Biochemist: The target is an HMA domain-containing protein from Micrococcaceae, possibly just one domain of it, and the binder is an antibody Fv.

Target: MSAPQVRTELPIVAAETAGCSCCSTPSAKQLSPQAEGTEYSVTGLTCGHCVQTVEKAVTALDGVTSAAVELVAGGTSRLSVSGPHTEASVRDAVAAAGYSLTSR

Starting Fv: VH: QVQLVQSGAEVKKPGASVKVSCKAFGYTSTEYLIHWVRQAPGQGLEWVGWIAWANGDTNYAQKFQGRVTMTRDTSISTAYMELSRLRSDDTAVYYCAREPESVTGLAIWGQGTMVTVSS VL: DIQMTQSPSSVSASVGDRVTIACRASESIDKFLNWYQQRPGKAPQLLIYAASRLHSGVPSRFSGSGSGTDFTLTINSLQPEDFATYYCQQEHSPSNTFGGGTKLEIK

Structure prediction before any mutation:
Amino acid sequence: MSAPQVRTELPIVAAETAGCSCCSTPSAKQLSPQAEGTEYSVTGLTCGHCVQTVEKAVTALDGVTSAAVELVAGGTSRLSVSGPHTEASVRDAVAAAGYSLTSR
Amino acid sequence: QVQLVQSGAEVKKPGASVKVSCKAFGYTSTEYLIHWVRQAPGQGLEWVGWIAWANGDTNYAQKFQGRVTMTRDTSISTAYMELSRLRSDDTAVYYCAREPESVTGLAIWGQGTMVTVSS
Amino acid sequence: DIQMTQSPSSVSASVGDRVTIACRASESIDKFLNWYQQRPGKAPQLLIYAASRLHSGVPSRFSGSGSGTDFTLTINSLQPEDFATYYCQQEHSPSNTFGGGTKLEIK
């Protein structure tokens, strides 16, 4: 009267083990709150001190795990932010540091 | 390709002023800094300052504060450096230079302008 | 202003040698350091930016390393065309500063 139990190793663990969002199947996207490099554009940066000021201000935001700027002095620099955050909080932090966030 | 072409050599007496021009060709963006760097004969490179092309903001080395003025005329794609109250130790080649659009570092240099200050 | 000290002021080496040039900052400049080559009678040319990144078209025998205050430029397998003066430059502070230069003479 007992049904045979079929065991699949798809227990896989599922099947959701595969792929990361970067490589292959979406099921491995991990529920990481950290987006791979949410990127923003920042203007007003002219030197490494400006970069450090922005990175420090953004990294101090709750939930942010890292902030990195690729400097284009006198132009539009790229700010990459990891960890949960809002664009509004990043914009406010960058503005308080004396610079401007230009992407939406 | 971006090129920077500078005005010709100048001979000045002590106490005079000199204005060097730097005309840009082949621009792809208006958002960059123009740096001015000088080199006295047989000596090393010395940073004079920069001007931001987009808005005209300037930053000068402390040694030149009060004697240097950097301007630009966007209608003719030309930057200027004016140095006043010249003295013999201002004799140098003056370069304009800029960063490439996507990275740092002074990748694009003018040919240099010799300024000679002698009695 | 941040002081940049290069050493040695000059060096003689043979084709094929490995040469290392040092640059030290008076305070931390993180990685905001560039290296330039200047051949006699020519404008400087960018070799390396951000301490270690090779500028487009620069031969791979050139490399840069360091962060903070101590930086090096290394030329592996020195070639005759590498006869030049080399300058470091910081762009961490609003006022940039060049090092005093290192003249490389090929034996």

Where does the antibody sit?

Structural biologist: It covers target T46 to Q52, where a loop enters a helix, and a strand and loop from target E70 to T76. Numbering is sequential along each chain, not by an antibody scheme. The structures are predictions, and every binding outcome is computed from their interfaces rather than measured.

Biochemist: Call the best design so far the parent. What does heavy E99L do against it?

Structural biologist: Predicted binding is essentially unchanged. Heavy E99 only grazes target A73, and leucine makes no lasting contact. The pose shifts, trading contacts at target G74 and L71 for others at A73 and E70. The parent stays.

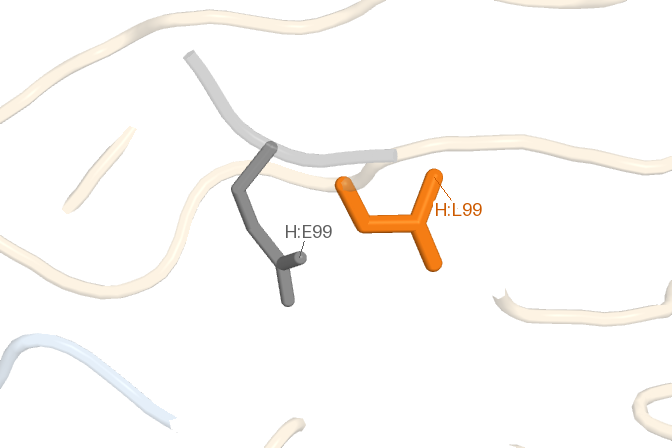
Heavy E99L, with the old binder laid onto the new pose, the old side chain gray and the new orange; target residues, blue in close-ups, are too distant to appear. In every panel, a dashed line is a polar contact in that particular model; a bond that most other predictions lack is treated as absent in the text.

Biochemist: And heavy Y32H+L33Q?

Structural biologist: Predicted affinity falls. In the parent, heavy Y32 makes a backbone hydrogen bond with target G74, and heavy L33 lies against target T46, A73 and G74. Polar glutamine may suit that patch less well, but the variant has no reliable pose, and either replacement could be responsible.

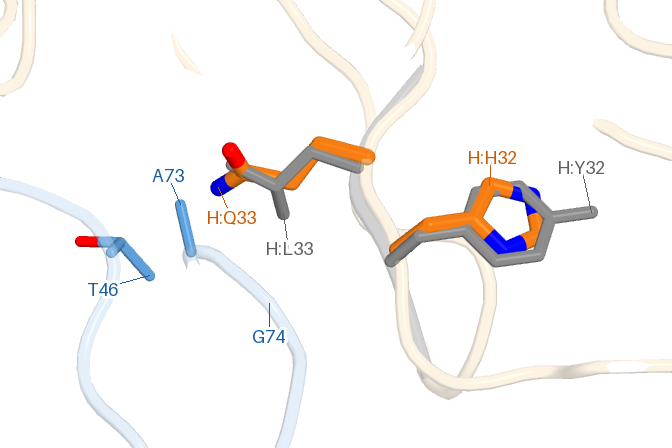
Heavy Y32H+L33Q beside target T46, A73 and G74.

Biochemist: What about light H92N?

Structural biologist: Expected affinity holds about level. Asparagine keeps this CDR-L3 position's backbone hydrogen bonds to target G48 and H49, and its bond to Q52. Histidine's packing against target H49 and Q52 goes, apparently at little cost, but there is no gain to carry forward.

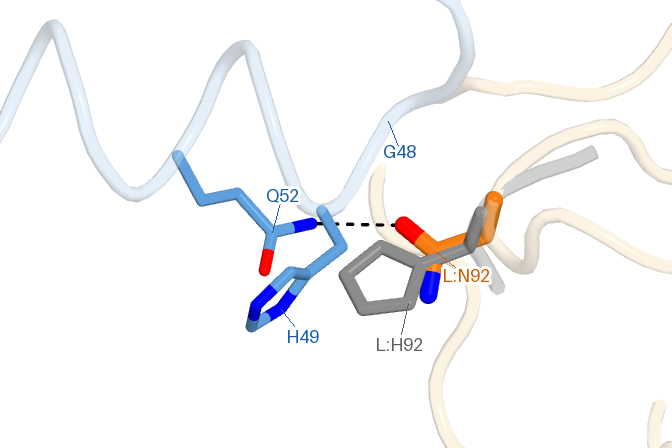
Light H92N with target G48, H49 and Q52.

Biochemist: How does heavy E31S + light F32H fare?

Structural biologist: It is far less likely to bind, by the model. Heavy E31 rests on target G75 and hydrogen-bonds to T76, while light F32 covers target G48, V51 and L71. Serine is shorter, and histidine may be too polar for that hydrophobic surface, though the new pose is too uncertain to tell.

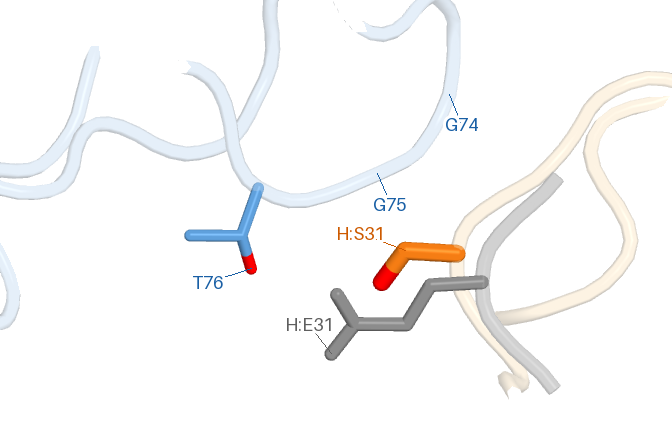
Heavy E31S, overlaid on the parent's pose, near target G74, G75 and T76.

Biochemist: And heavy L33V+T104A?

Structural biologist: Predicted binding is sharply reduced. Both side chains shrink: heavy L33 over target T46, A73 and G74, and heavy T104 against target L71. Lost packing is a plausible cause, but the model cannot place this variant with confidence.

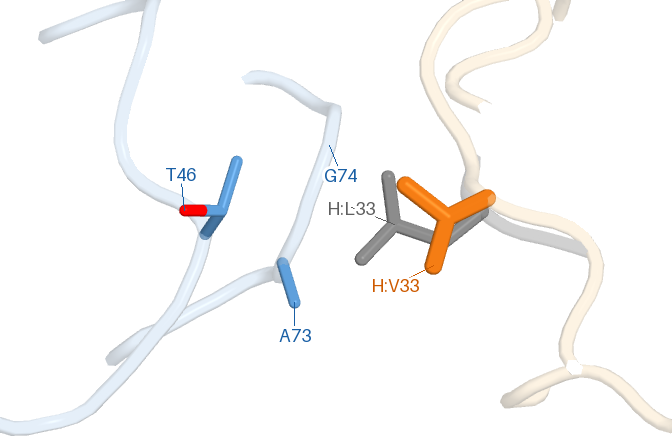
Heavy L33V, overlaid on the parent's pose, with target T46, A73 and G74.

Biochemist: What happens with light F32T+S93V?

Structural biologist: The pair is expected to reduce affinity greatly. Light S93 merely brushes target C47, whereas the light F32 ring spans a surface that threonine probably cannot cover. I suspect the missing ring, although there is no dependable pose to check.

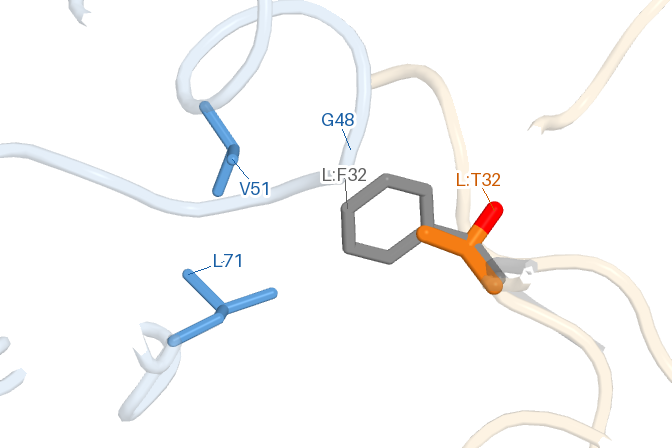
Light F32T, overlaid on the parent's pose, with target G48, V51 and L71.

Biochemist: What about heavy S102R + light E91Y?

Structural biologist: It is predicted to boost binding greatly, and becomes the parent. In CDR-H3, heavy S102 hardly reaches target V72; arginine forms a salt bridge with target E70, despite the positive R78 nearby. Light Y91 retains the backbone bond to target G48 and adds packing on L71, a better match for a ring than for a carboxylate.

Meanwhile, light R53 gives up target E70, light F32 leaves target L71, and heavy Y32 loses its backbone bond. The new residues may serve those two target side chains better, but their contributions cannot be separated.

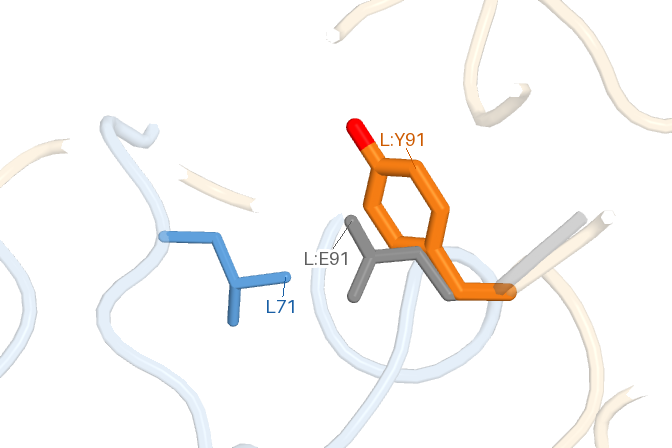
Light E91Y beside target L71.

Biochemist: How about heavy E31Y+R102P + light H92S?

Structural biologist: Predicted affinity falls steeply. Proline removes the heavy chain's salt bridge to target E70, and heavy Y31 lacks the hydrogen bonds to target T76. Light S92 keeps its backbone bonds but loses its packing and the bond to target Q52. Light R53 regains target E70 and heavy T104 bonds to the target L71 backbone, apparently without compensating.

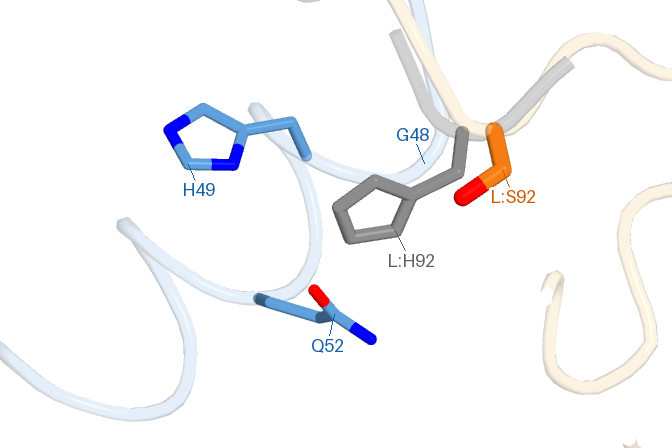
Light H92S with target G48, H49 and Q52.

Biochemist: And heavy R102Q+T104F + light F32S?

Structural biologist: By the model, that variant is much less likely to bind. It removes the charge facing target E70, adds bulk beside target L71, and takes the ring off target G48, V51 and Q52. Any of these could hurt, and no trustworthy pose emerges.

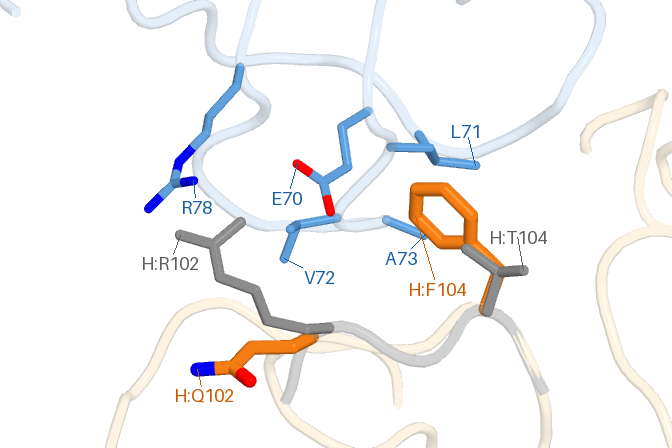
Heavy R102Q+T104F, overlaid on the parent's pose, with target E70, L71, V72, A73 and R78.

Biochemist: What does light Y91W do?

Structural biologist: It is predicted to diminish binding severely. Tryptophan keeps the bond to target G48 and the contact with L71, and even adds packing against C47 and G48. The contacts don't explain the drop; perhaps the larger ring fits awkwardly.

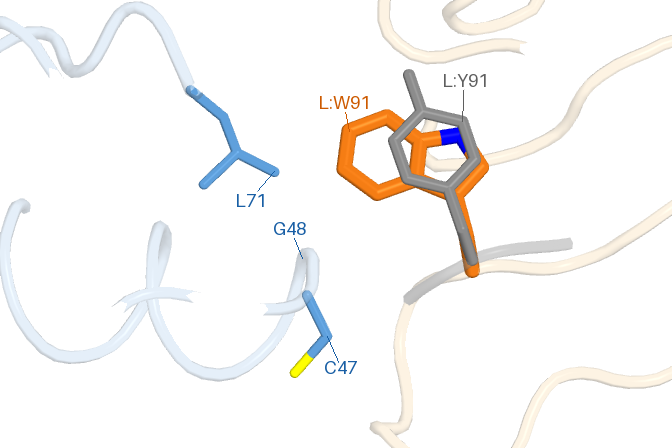
Light Y91W among target C47, G48 and L71.

Biochemist: And light Y91F+H92Y+P94W?

Structural biologist: Predicted binding is about the same, so the parent stays. Light F91 reproduces tyrosine's contacts, suggesting the hydroxyl is dispensable. Light Y92 adds packing on target Q52 as light F32 loses it, while light W94 only skims target C47, where proline sits closely. Gains and losses may cancel.

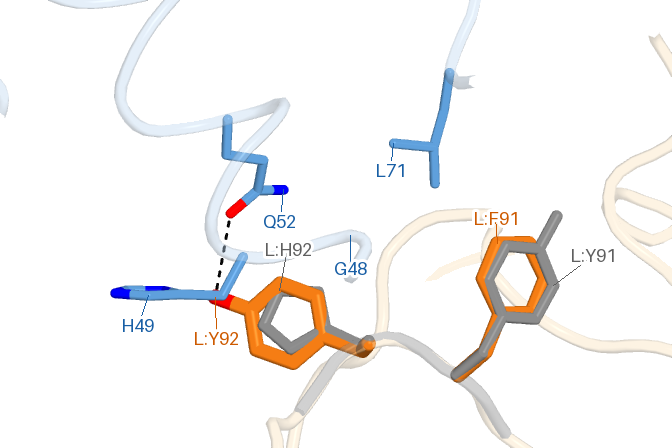
Light Y91F+H92Y with target G48, H49, Q52 and L71.

Biochemist: How does heavy Y32Q+E99I + light P94H compare?

Structural biologist: It is expected to reduce affinity. Both original heavy residues make only glancing contacts; heavy Q32 now meets target V72, while heavy I99 has no steady partner. Light H94 stays against target C47 and adds a hydrogen bond to T46. Heavy E31 swaps packing on target G75 for a backbone bond. Nothing here clearly accounts for the loss.

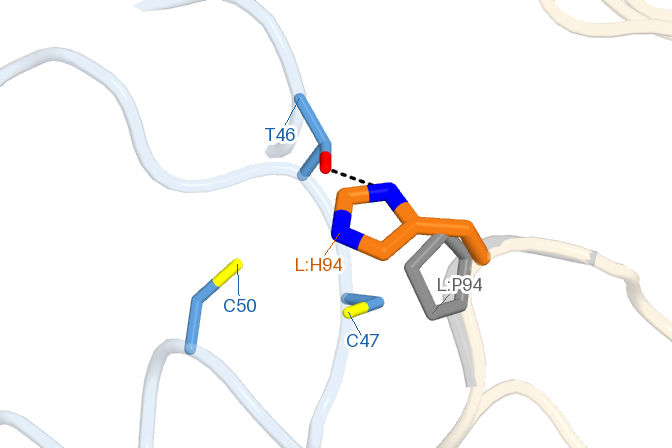
Light P94H near target T46, C47 and C50.

Biochemist: What about heavy E101Y?

Structural biologist: Predicted affinity rises, and this variant is the new parent. The glutamate has no stable target contact, whereas tyrosine settles against target V72. With other contacts unchanged, covering that hydrophobic side chain is the likely reason.

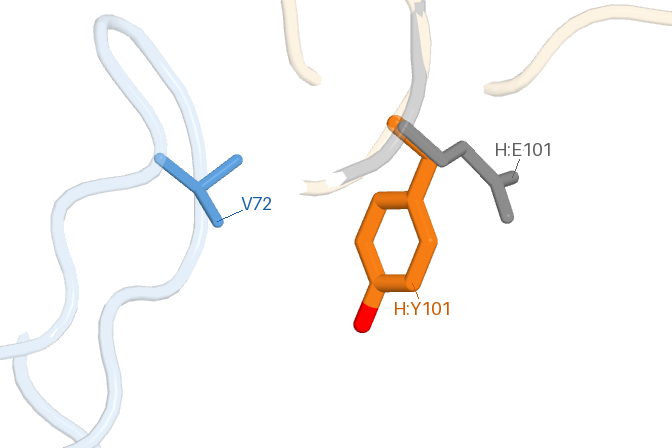
Heavy E101Y beside target V72.

Biochemist: And heavy E31H+R102Q?

Structural biologist: Predicted binding is greatly reduced. Heavy H31 still touches target G75 but loses the hydrogen bonds to T76. Neutral heavy Q102 cannot form the salt bridge to target E70, and only grazes V72 and R78. Either loss could contribute.

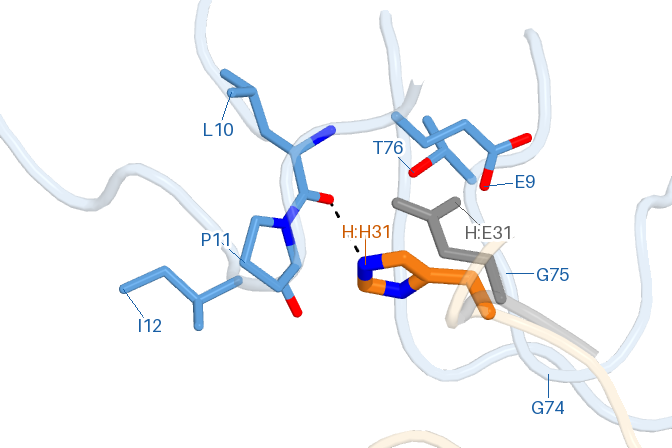
Heavy E31H, with the old binder laid onto the new pose, near target G74 to T76 and E9 to I12.

Biochemist: What happens with heavy E31N + light D30S+H92F?

Structural biologist: The combination is expected to enhance affinity, and becomes the parent. Light F92 keeps the backbone bonds and packing at target G48 and H49. It trades histidine's hydrogen bond to target Q52 for packing there, which light F32 relinquishes. Light S30, like the aspartate, scarcely reaches target Q52.

No single replacement can take the credit. However, heavy N31 loses the bonds to target T76, so they seem dispensable, which points to heavy R102Q as the likelier problem in the previous variant.

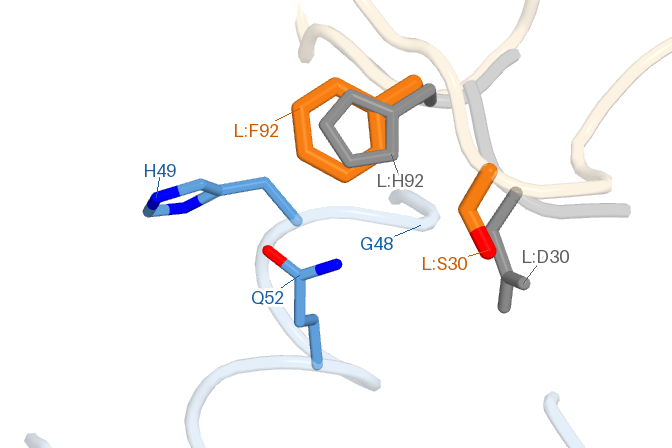
Light D30S+H92F with target G48, H49 and Q52.

Biochemist: And light F32I+Y91F?

Structural biologist: Predicted affinity drops sharply. In the parent, light F32 lies on target G48 and V51, and light Y91 on target L71; the variant cannot be placed reliably. Since light F91 is tolerated in another combination, exchanging the flat light F32 ring for branched isoleucine is the stronger suspect.

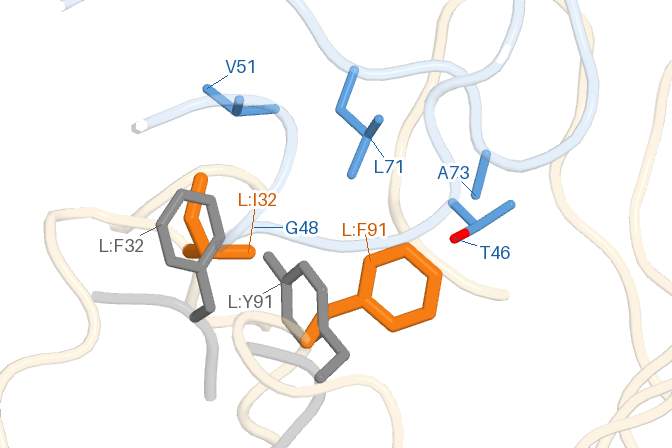
Light F32I+Y91F, overlaid on the parent's pose, with target T46, G48, V51, L71 and A73.

Biochemist: Which design ranks highest overall?

Structural biologist: The one carrying heavy E31N+E101Y+S102R and light D30S+E91Y+H92F. Its predicted binding is much improved over the start, and its interface is modelled with confidence.

Final Fv: VH: QVQLVQSGAEVKKPGASVKVSCKAFGYTSTNYLIHWVRQAPGQGLEWVGWIAWANGDTNYAQKFQGRVTMTRDTSISTAYMELSRLRSDDTAVYYCAREPYRVTGLAIWGQGTMVTVSS VL: DIQMTQSPSSVSASVGDRVTIACRASESISKFLNWYQQRPGKAPQLLIYAASRLHSGVPSRFSGSGSGTDFTLTINSLQPEDFATYYCQQYFSPSNTFGGGTKLEIK

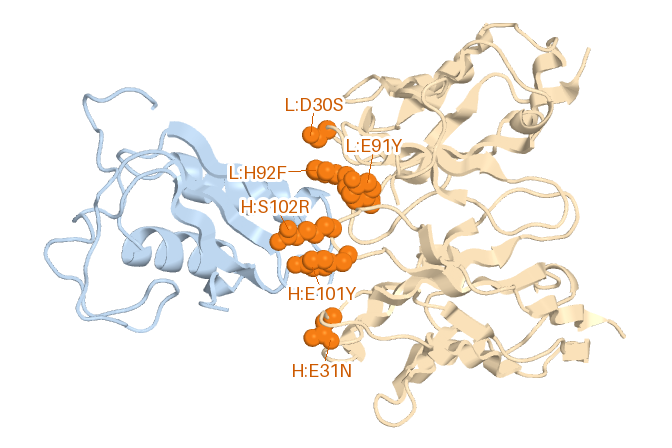
The whole final complex, with the target pale blue, the binder pale orange and side chains that differ from the start as orange spheres.

Biochemist: So what does this target want from a binder?

Structural biologist: The predictions favor aromatic packing plus a well-placed positive charge. In CDR-H3, that means heavy R102 paired with target E70, heavy Y101 on target V72, and heavy T104 against target L71. Heavy L33 covers target T46, A73 and G74, joined at T46 by heavy W50, which no variant tests.

On the light chain, they favor F32 over target G48 and V51, and a single six-membered ring at light 91 against target L71. The backbones of light 91 and 92 hold the start of the target helix, with light P94 beside target C47. Light 92 accepts several side chains, with phenylalanine in the best design.

They argue directly against tryptophan at light 91. Every variant replacing light F32 or heavy L33, R102 or T104 also lowers predicted binding, though always alongside other replacements, so those residues are best kept. Extra contacts alone do not guarantee higher predicted affinity.